The target is a DUF1801 domain-containing protein from an unclassified Anderseniella.

Target sequence: MKLQAISNQAFRDRKVRQVFDSFDEPVRERLLQLREMILDEAARNPEIGELQETLKWGQPSYLPVKPRIGTTIRLDRHSTDAGKIGFYFNCNSSLADDYQQFYPGVFEYEGRRAILIGVDGPVPEQALRHCIALALTYHLNKKR

Starting nanobody, numbered sequentially: EVQLVESGGGLVQAGGSLRLSCVASGISLSSKILAWYRQPPGNERDWVATIYRSSNYYADSVKGRFTVSRDNAKNTLYLQMNSLEPEDTATYYCWDALSQIWGQGTLVTVSS

The predicted pose of the binder on its target:
Amino acid sequence: MKLQAISNQAFRDRKVRQVFDSFDEPVRERLLQLREMILDEAARNPEIGELQETLKWGQPSYLPVKPRIGTTIRLDRHSTDAGKIGFYFNCNSSLADDYQQFYPGVFEYEGRRAILIGVDGPVPEQALRHCIALALTYHLNKKR
Amino acid sequence: EVQLVESGGGLVQAGGSLRLSCVASGISLSSKILAWYRQPPGNERDWVATIYRSSNYYADSVKGRFTVSRDNAKNTLYLQMNSLEPEDTATYYCWDALSQIWGQGTLVTVSS
């Protein structure tokens, strides 16, 4: 993606693009960064396959098109903390436990449903990319 | 029973290299989520690197210097450590996520 000199991968759903465009900076830039990570992880992992990018509850949402592969990731600003955005995942899954087990002390959480990420400063990108992969292959791991 | 045994640690000067091995028994590594952790003296255990499916992930402090790999025929996980720095001094552990089994660790000391 960087080789194309375009900062964002193309949107296929105009409503999703409009939601990203509605965020103020620096929230928009950080959410687009996370979007790029999600799309990159799916592209380099053939087990994930094609992602569906759509809106759920007004939030950009990501799920493998093929059934029973993974579970949904959602991105949004934080509802009450302007300095943070949310990487939202299925609270009924084991992901919150899995993330804390792999990466103790690395991420800030909101309950069992979100990793909170600051709008500024560094992101533990490689750990977060693994968390993305875990969500998008969730059902593949449970089959084992 | 599942066992993970690390080896390859030792004393090395800054700028040097070491290759750590983690041999597994009682499980097949080809189907597991495997990671390297390290515990510096007097500190908590820190994540170093993870192999997950077709992808490798690294802590920012080691990215570009360390490489994780595996040899499924030998049931062995590797950590190649290059450009070692004194802050890399730690006991290194391999870990299997599904069994939650840790190895015994191998000590790496990097002198300045």
């Amino acid at each position: 993606m960087k080789l194309q000199a375009i900062s964002n991968q193309a949107f296929r759903d105009r409503k999703v693009r409009q939601v990203f465009d509605s965020f103020d900076e620096p929230v928009r830039e950080r959410l687009l960064q996370l979007r790029e990570m999600i799309l990159d992880e799916a592209a380099r992992n053939p087990e994930i396959g094609e992602l569906q990018e759509t809106l759920k509850w007004g939030q950009p949402s990501y799920l493998p098109v093929k059934p029973r592969i993974g579970t949904t990731i959602r991105l949004d600003r934080h509802s009450t903390d302007a300095g943070k955005i949310g990487f939202y995942f299925n609270c009924n899954s084991s992901l919150a436990d899995d993330y804390q087990q792999f990466y103790p002390g690395v991420f800030e959480y909101e309950g069992r449903r979100a990793i909170l990420i600051g709008v500024d400063g560094p992101v533990p990108e490689q750990a977060l990319r693994h968390c993305i992969a875990l969500a998008l292959t969730y059902h593949l791991n449970k089959k084992r | 029973e599942v066992q993970l045994v690390e080896s390859g640690g030792g004393l090395v000067q800054a700028g040097g290299s070491l290759r750590l091995s983690c041999v597994a028994s009682g499980i097949s590594l080809s189907s597991k989520i495997l990671a390297w952790y390290r515990q510096p003296p007097g500190n908590e255990r820190d994540w170093v690197a993870t192999i997950y499916r077709s992808s490798n992930y690294y802590a920012d402090s080691v990215k570009g210097r360390f490489t994780v790999s595996r040899d499924n025929a030998k049931n062995t996980l590797y950590l190649q450590m290059n450009s070692l720095e004194p802050e890399d001094t730690a006991t290194y552990y391999c870990w299997d996520a599904l069994s939650q089994i840790w190895g015994q660790g191998t000590l790496v000391t990097v002198s300045s």

Every structure, gain, loss and tie described here is computed rather than measured.

## Trial 1: Position 50

Mutating the binder's CDR2 threonine 50 to tyrosine has a strongly negative predicted effect on binding. Thr50 rests against the target's His130, whereas the variant cannot be docked with confidence. A large ring probably does not fit here.

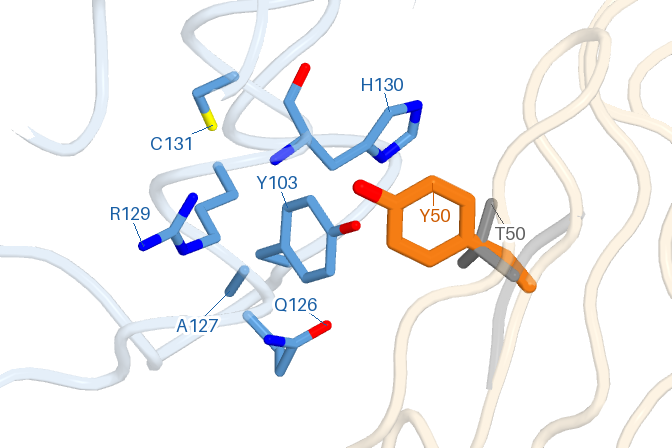
Threonine 50 to tyrosine, overlaid on the earlier pose near target Tyr103 and His130, with the old side chain gray, the new one orange and target residues blue. The close-ups each come from a single predicted structure, whose polar contacts are dashed; the text follows the consensus of the predictions, so the two can differ.

## Trial 2: Position 53

After mutating CDR2 arginine 53 to aspartate, the modelled interface is plausibly much less stable. Arg53 forms a salt bridge with target Glu47 and a hydrogen bond to Asn141. No reliable pose emerges for the variant, but an acid would likely turn the attraction to Glu47 into repulsion.

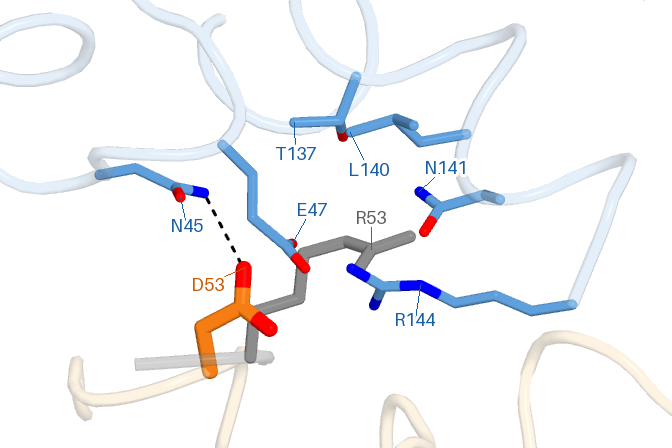
Arginine 53 to aspartate, with target Glu47, Asn141 and Arg144.

## Trial 3: Position 57

Against the incumbent, still the starting design, the tyrosine 57 to glycine variant loses heavily on predicted affinity. This CDR2 tyrosine hydrogen-bonds to target Glu41 and lies against Arg129 and His130. Glycine has no side chain for either job, which may explain why its binding mode is uncertain.

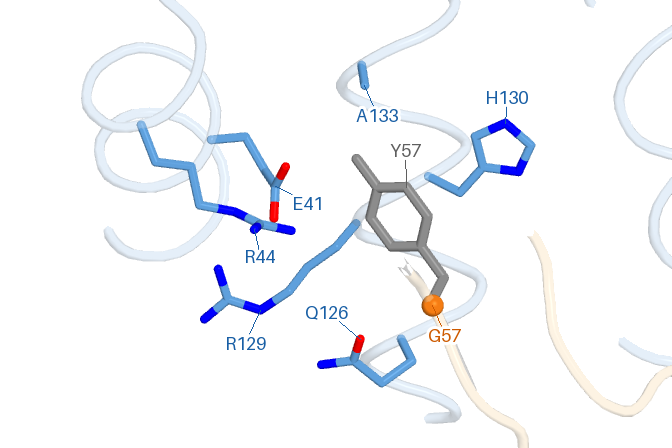
Tyrosine 57 to glycine, overlaid on the earlier pose beside target Glu41, Arg129 and His130.

## Trial 4: Position 55

With CDR2 serine 55 mutated to arginine, predicted affinity falls sharply. Ser55 only grazes target Arg44, and the variant has no dependable pose. A bulky positive residue may be unwelcome beside that positive charge.

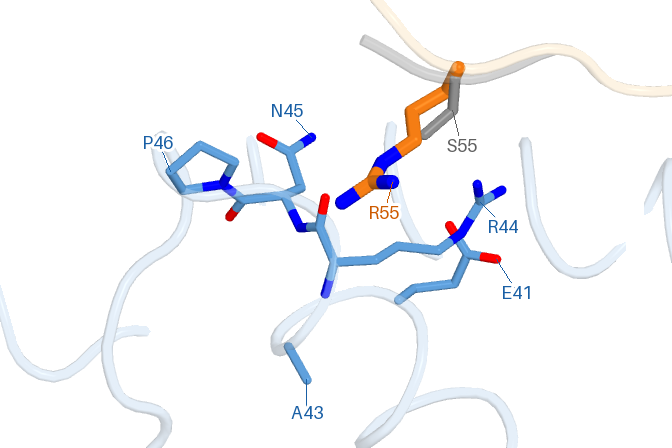
Serine 55 to arginine, overlaid on the earlier pose near target Arg44.

## Trial 5: Position 57

Carrying the mutation of tyrosine 57 to leucine, the modelled complex appears far less stable than the incumbent. Its geometry is unresolved, but the glycine and leucine results together suggest that this site needs tyrosine's flat ring, its hydroxyl for target Glu41, or both.

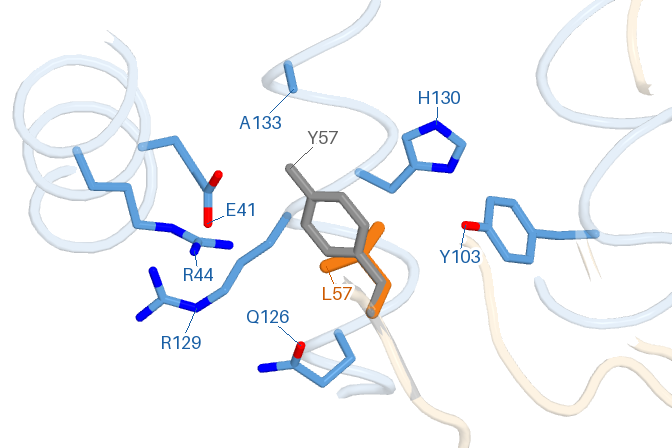
Tyrosine 57 to leucine, overlaid on the earlier pose beside target Glu41, Arg129 and His130.

## Trial 6: Position 100

If glutamine 100 to lysine is tested, it is predicted to come out well ahead of the incumbent. In CDR3, Gln100 just brushes target Gln101, while Lys100 lies against it and forms a hydrogen bond. Lysine's longer reach probably brings a donor within range. This variant becomes the incumbent.

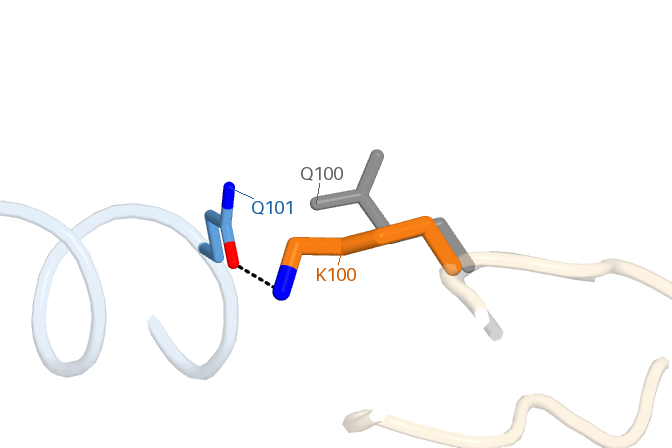
Glutamine 100 to lysine, with target Gln101.

## Trial 7: Position 97

The predicted effect of mutating CDR3 alanine 97 to arginine is about neutral. Arginine keeps the contact with target Phe102, adding a salt bridge to Asp98 and hydrogen bonds to the backbone of Asn141 and Arg144. Other contacts form too, but the binder's Tyr52 loses its hold on target Leu134 and Asn141. Gains and losses may cancel, and Ala97 stays.

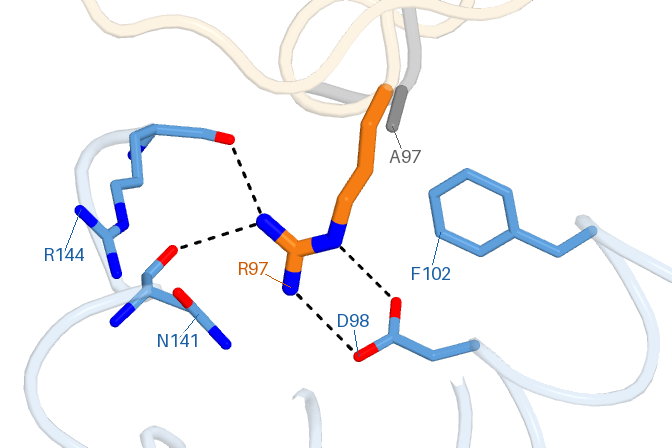
Alanine 97 to arginine, with target Asp98, Phe102, Asn141 and Arg144.

## Trial 8: Positions 52 and 56

After two CDR2 mutations, tyrosine 52 to glycine and asparagine 56 to threonine, the modelled interface is plausibly much less stable. Tyr52 covers target His130, Ala133 and Leu134 and hydrogen-bonds to Thr137 and Asn141, while Asn56 hardly reaches the target. Losing the ring is the likelier cause, though a double mutant with no trustworthy pose cannot settle that.

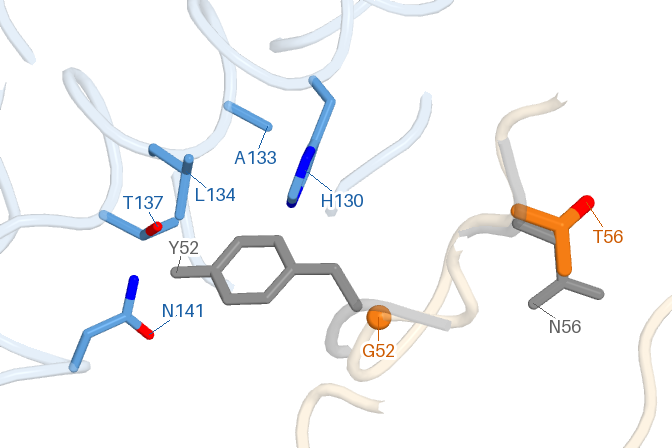
Tyrosine 52 to glycine and asparagine 56 to threonine, with target His130, Thr137 and Asn141.

## Trial 9: Positions 31 and 52

Against the incumbent, the variant combining serine 31 to glycine and tyrosine 52 to aspartate wins on predicted affinity by a wide margin. In CDR1, Ser31 has no consistent contact in the incumbent, whereas the Gly31 backbone hydrogen-bonds to target Arg144. Asp52 trades tyrosine's broad coverage for a hydrogen bond and packing at target His130, a plausible partner for a carboxylate.

Nearby, the binder's Thr50 gains a hydrogen bond to target Tyr103, and its Arg53 meets target Arg144 despite their like charges. Both mutations carry forward, though this trial cannot divide the credit.

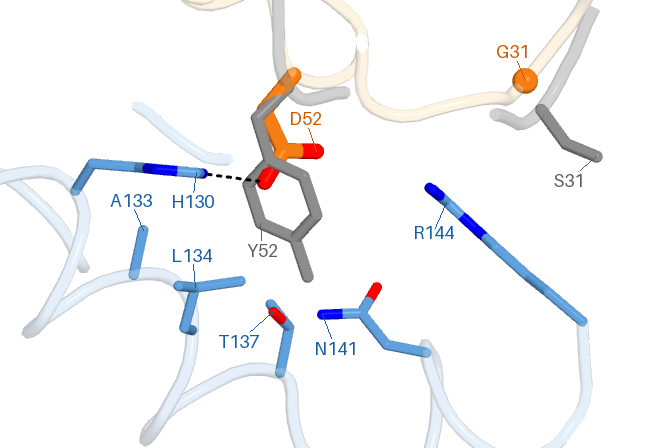
Serine 31 to glycine and tyrosine 52 to aspartate, with target His130, Asn141 and Arg144.

## Trial 10: Positions 33 and 57

With isoleucine 33 to phenylalanine and tyrosine 57 to leucine, predicted affinity falls steeply. Ile33 in CDR1 normally touches target Phe102, and Tyr57 holds Glu41, but this variant cannot be placed reliably. Leu57 is already damaging alone in trial 5, so little can be inferred about Phe33.

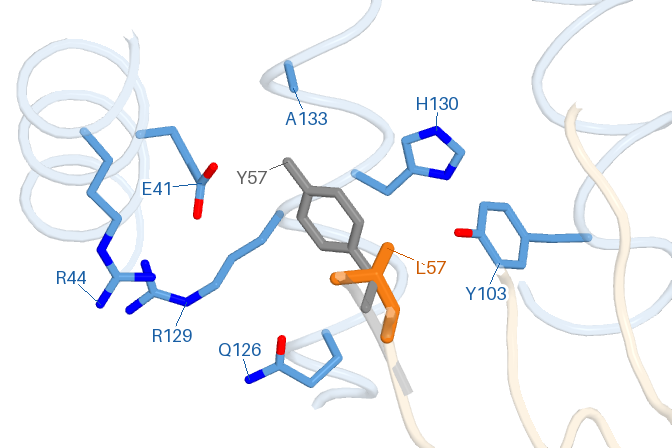
Tyrosine 57 to leucine, with target Glu41, Arg129 and His130.

## Trial 11: Position 52

Carrying the mutation of aspartate 52 to tyrosine, the modelled complex appears far less stable than the incumbent. The carboxylate that bonds to target His130 is gone, and no convincing pose remains. Since Gly31 is still present, Asp52 seems necessary for the gain in trial 9.

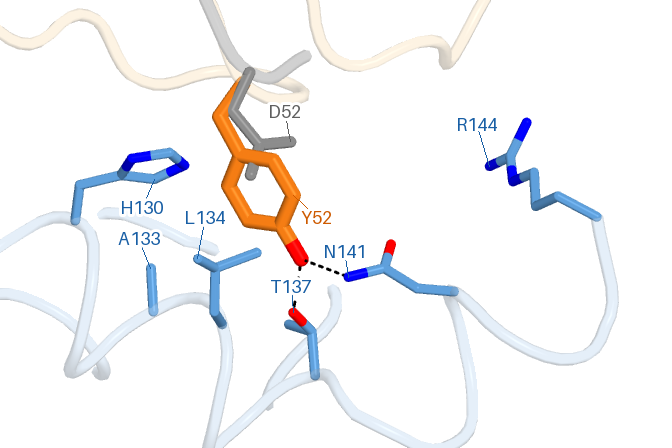
Aspartate 52 to tyrosine, with target His130, Ala133 and Leu134.

## Trial 12: Positions 33 and 55

If isoleucine 33 to lysine and serine 55 to alanine are tested together, they are expected to come out far behind the incumbent. Residue 33 still touches target Phe102, and residue 55 makes no steady contact either way. Despite some new packing, the binder loses Thr50's hydrogen bond to target Tyr103 and Arg53's salt bridge to target Glu47. Placing a charge at a hydrophobic contact may be the cost, but neither mutation is tested alone.

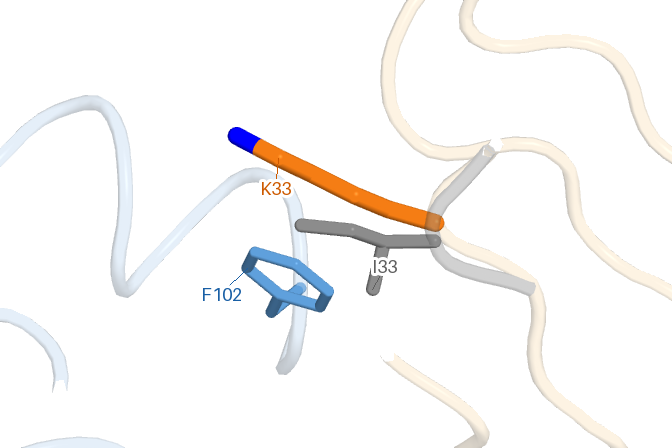
Isoleucine 33 to lysine beside target Phe102, with the old binder overlaid on the new pose.

## Trial 13: Position 50

The predicted effect of threonine 50 to valine on binding is positive. Valine gives up the hydrogen bond to target Tyr103 and nestles against both that residue and Phe102. The binder's Tyr37 also gains a hydrogen bond to the backbone of target Gln101. Unlike tyrosine, valine keeps threonine's size, and its nonpolar surface probably suits these rings. Val50 joins the incumbent.

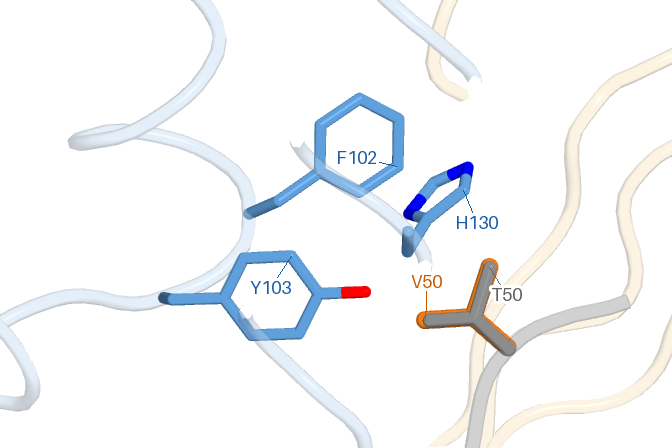
Threonine 50 to valine, with target Phe102, Tyr103 and His130.

## Trial 14: Positions 52 and 58

After aspartate 52 to proline and tyrosine 58 to arginine, both in CDR2, the modelled interface is plausibly much less stable. Pro52 loses the hydrogen bond to target His130, and Arg58 loses a backbone hydrogen bond to target Gln126. Packing against target Glu41 and Glu47 also slips. Proline may distort the loop, although arginine could share the blame.

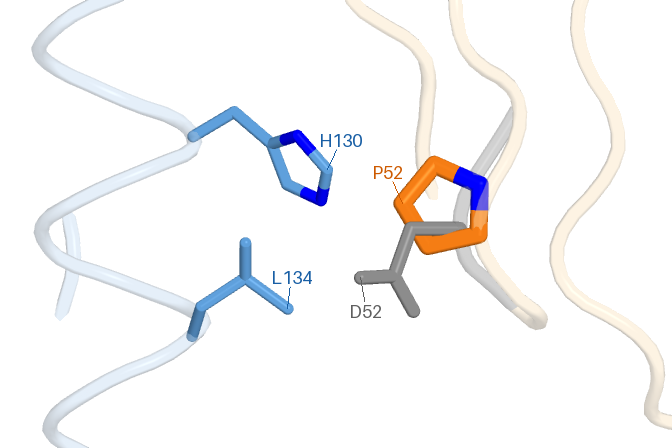
Aspartate 52 to proline, with target His130 and Leu134.

## Trial 15: Position 58

Against the incumbent, the tyrosine 58 to serine variant roughly ties on predicted affinity. Both residues hydrogen-bond to target Gln126 through their backbone, which suggests the ring is dispensable. The incumbent keeps Tyr58.

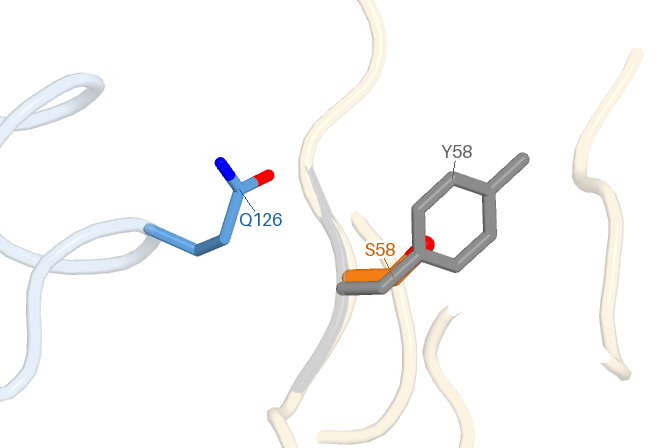
Tyrosine 58 to serine, with target Gln126.

## What this target wants

The best design carries Gly31, Val50, Asp52 and Lys100. It is predicted to bind far better than the starting nanobody, with a confidently modelled interface.

Final sequence: EVQLVESGGGLVQAGGSLRLSCVASGISLSGKILAWYRQPPGNERDWVAVIDRSSNYYADSVKGRFTVSRDNAKNTLYLQMNSLEPEDTATYYCWDALSKIWGQGTLVTVSS

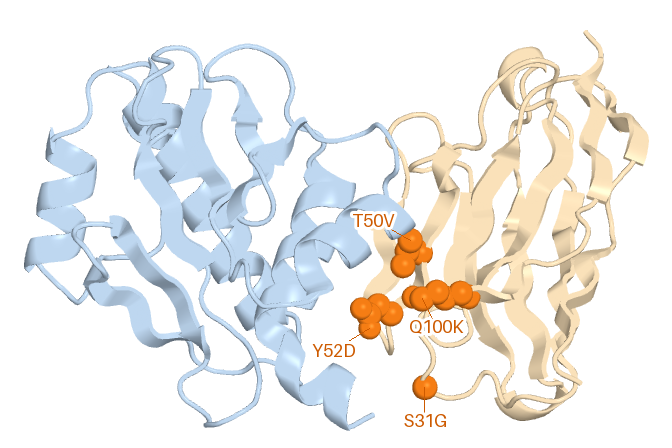
The final complex, with the target pale blue, the binder pale orange and side chains that differ from the start as orange spheres.

The predictions favor hydrophobic and aromatic cover for target Phe102 and Tyr103, supplied by the binder's Ile33, Tyr37, Trp47, Trp95, Ala97 and a compact Val50. Around this patch they favor well-matched polar partners: Asp52 for target His130, Tyr57 for Glu41, Arg53 near Glu47 and Lys100 for Gln101. Gly31 accompanies a large gain, but its own contribution is unknown.

They disfavor a bulky ring at binder position 50, an acid at 53, arginine at 55, and glycine or leucine at 57. Replacing Ile33, or putting glycine or proline at 52, also looks risky, though that evidence comes only from paired mutations. Extra contacts alone are a poor guide: Arg97 adds some without a predicted benefit, and the small Asp52 outperforms a tyrosine that touches more of the target.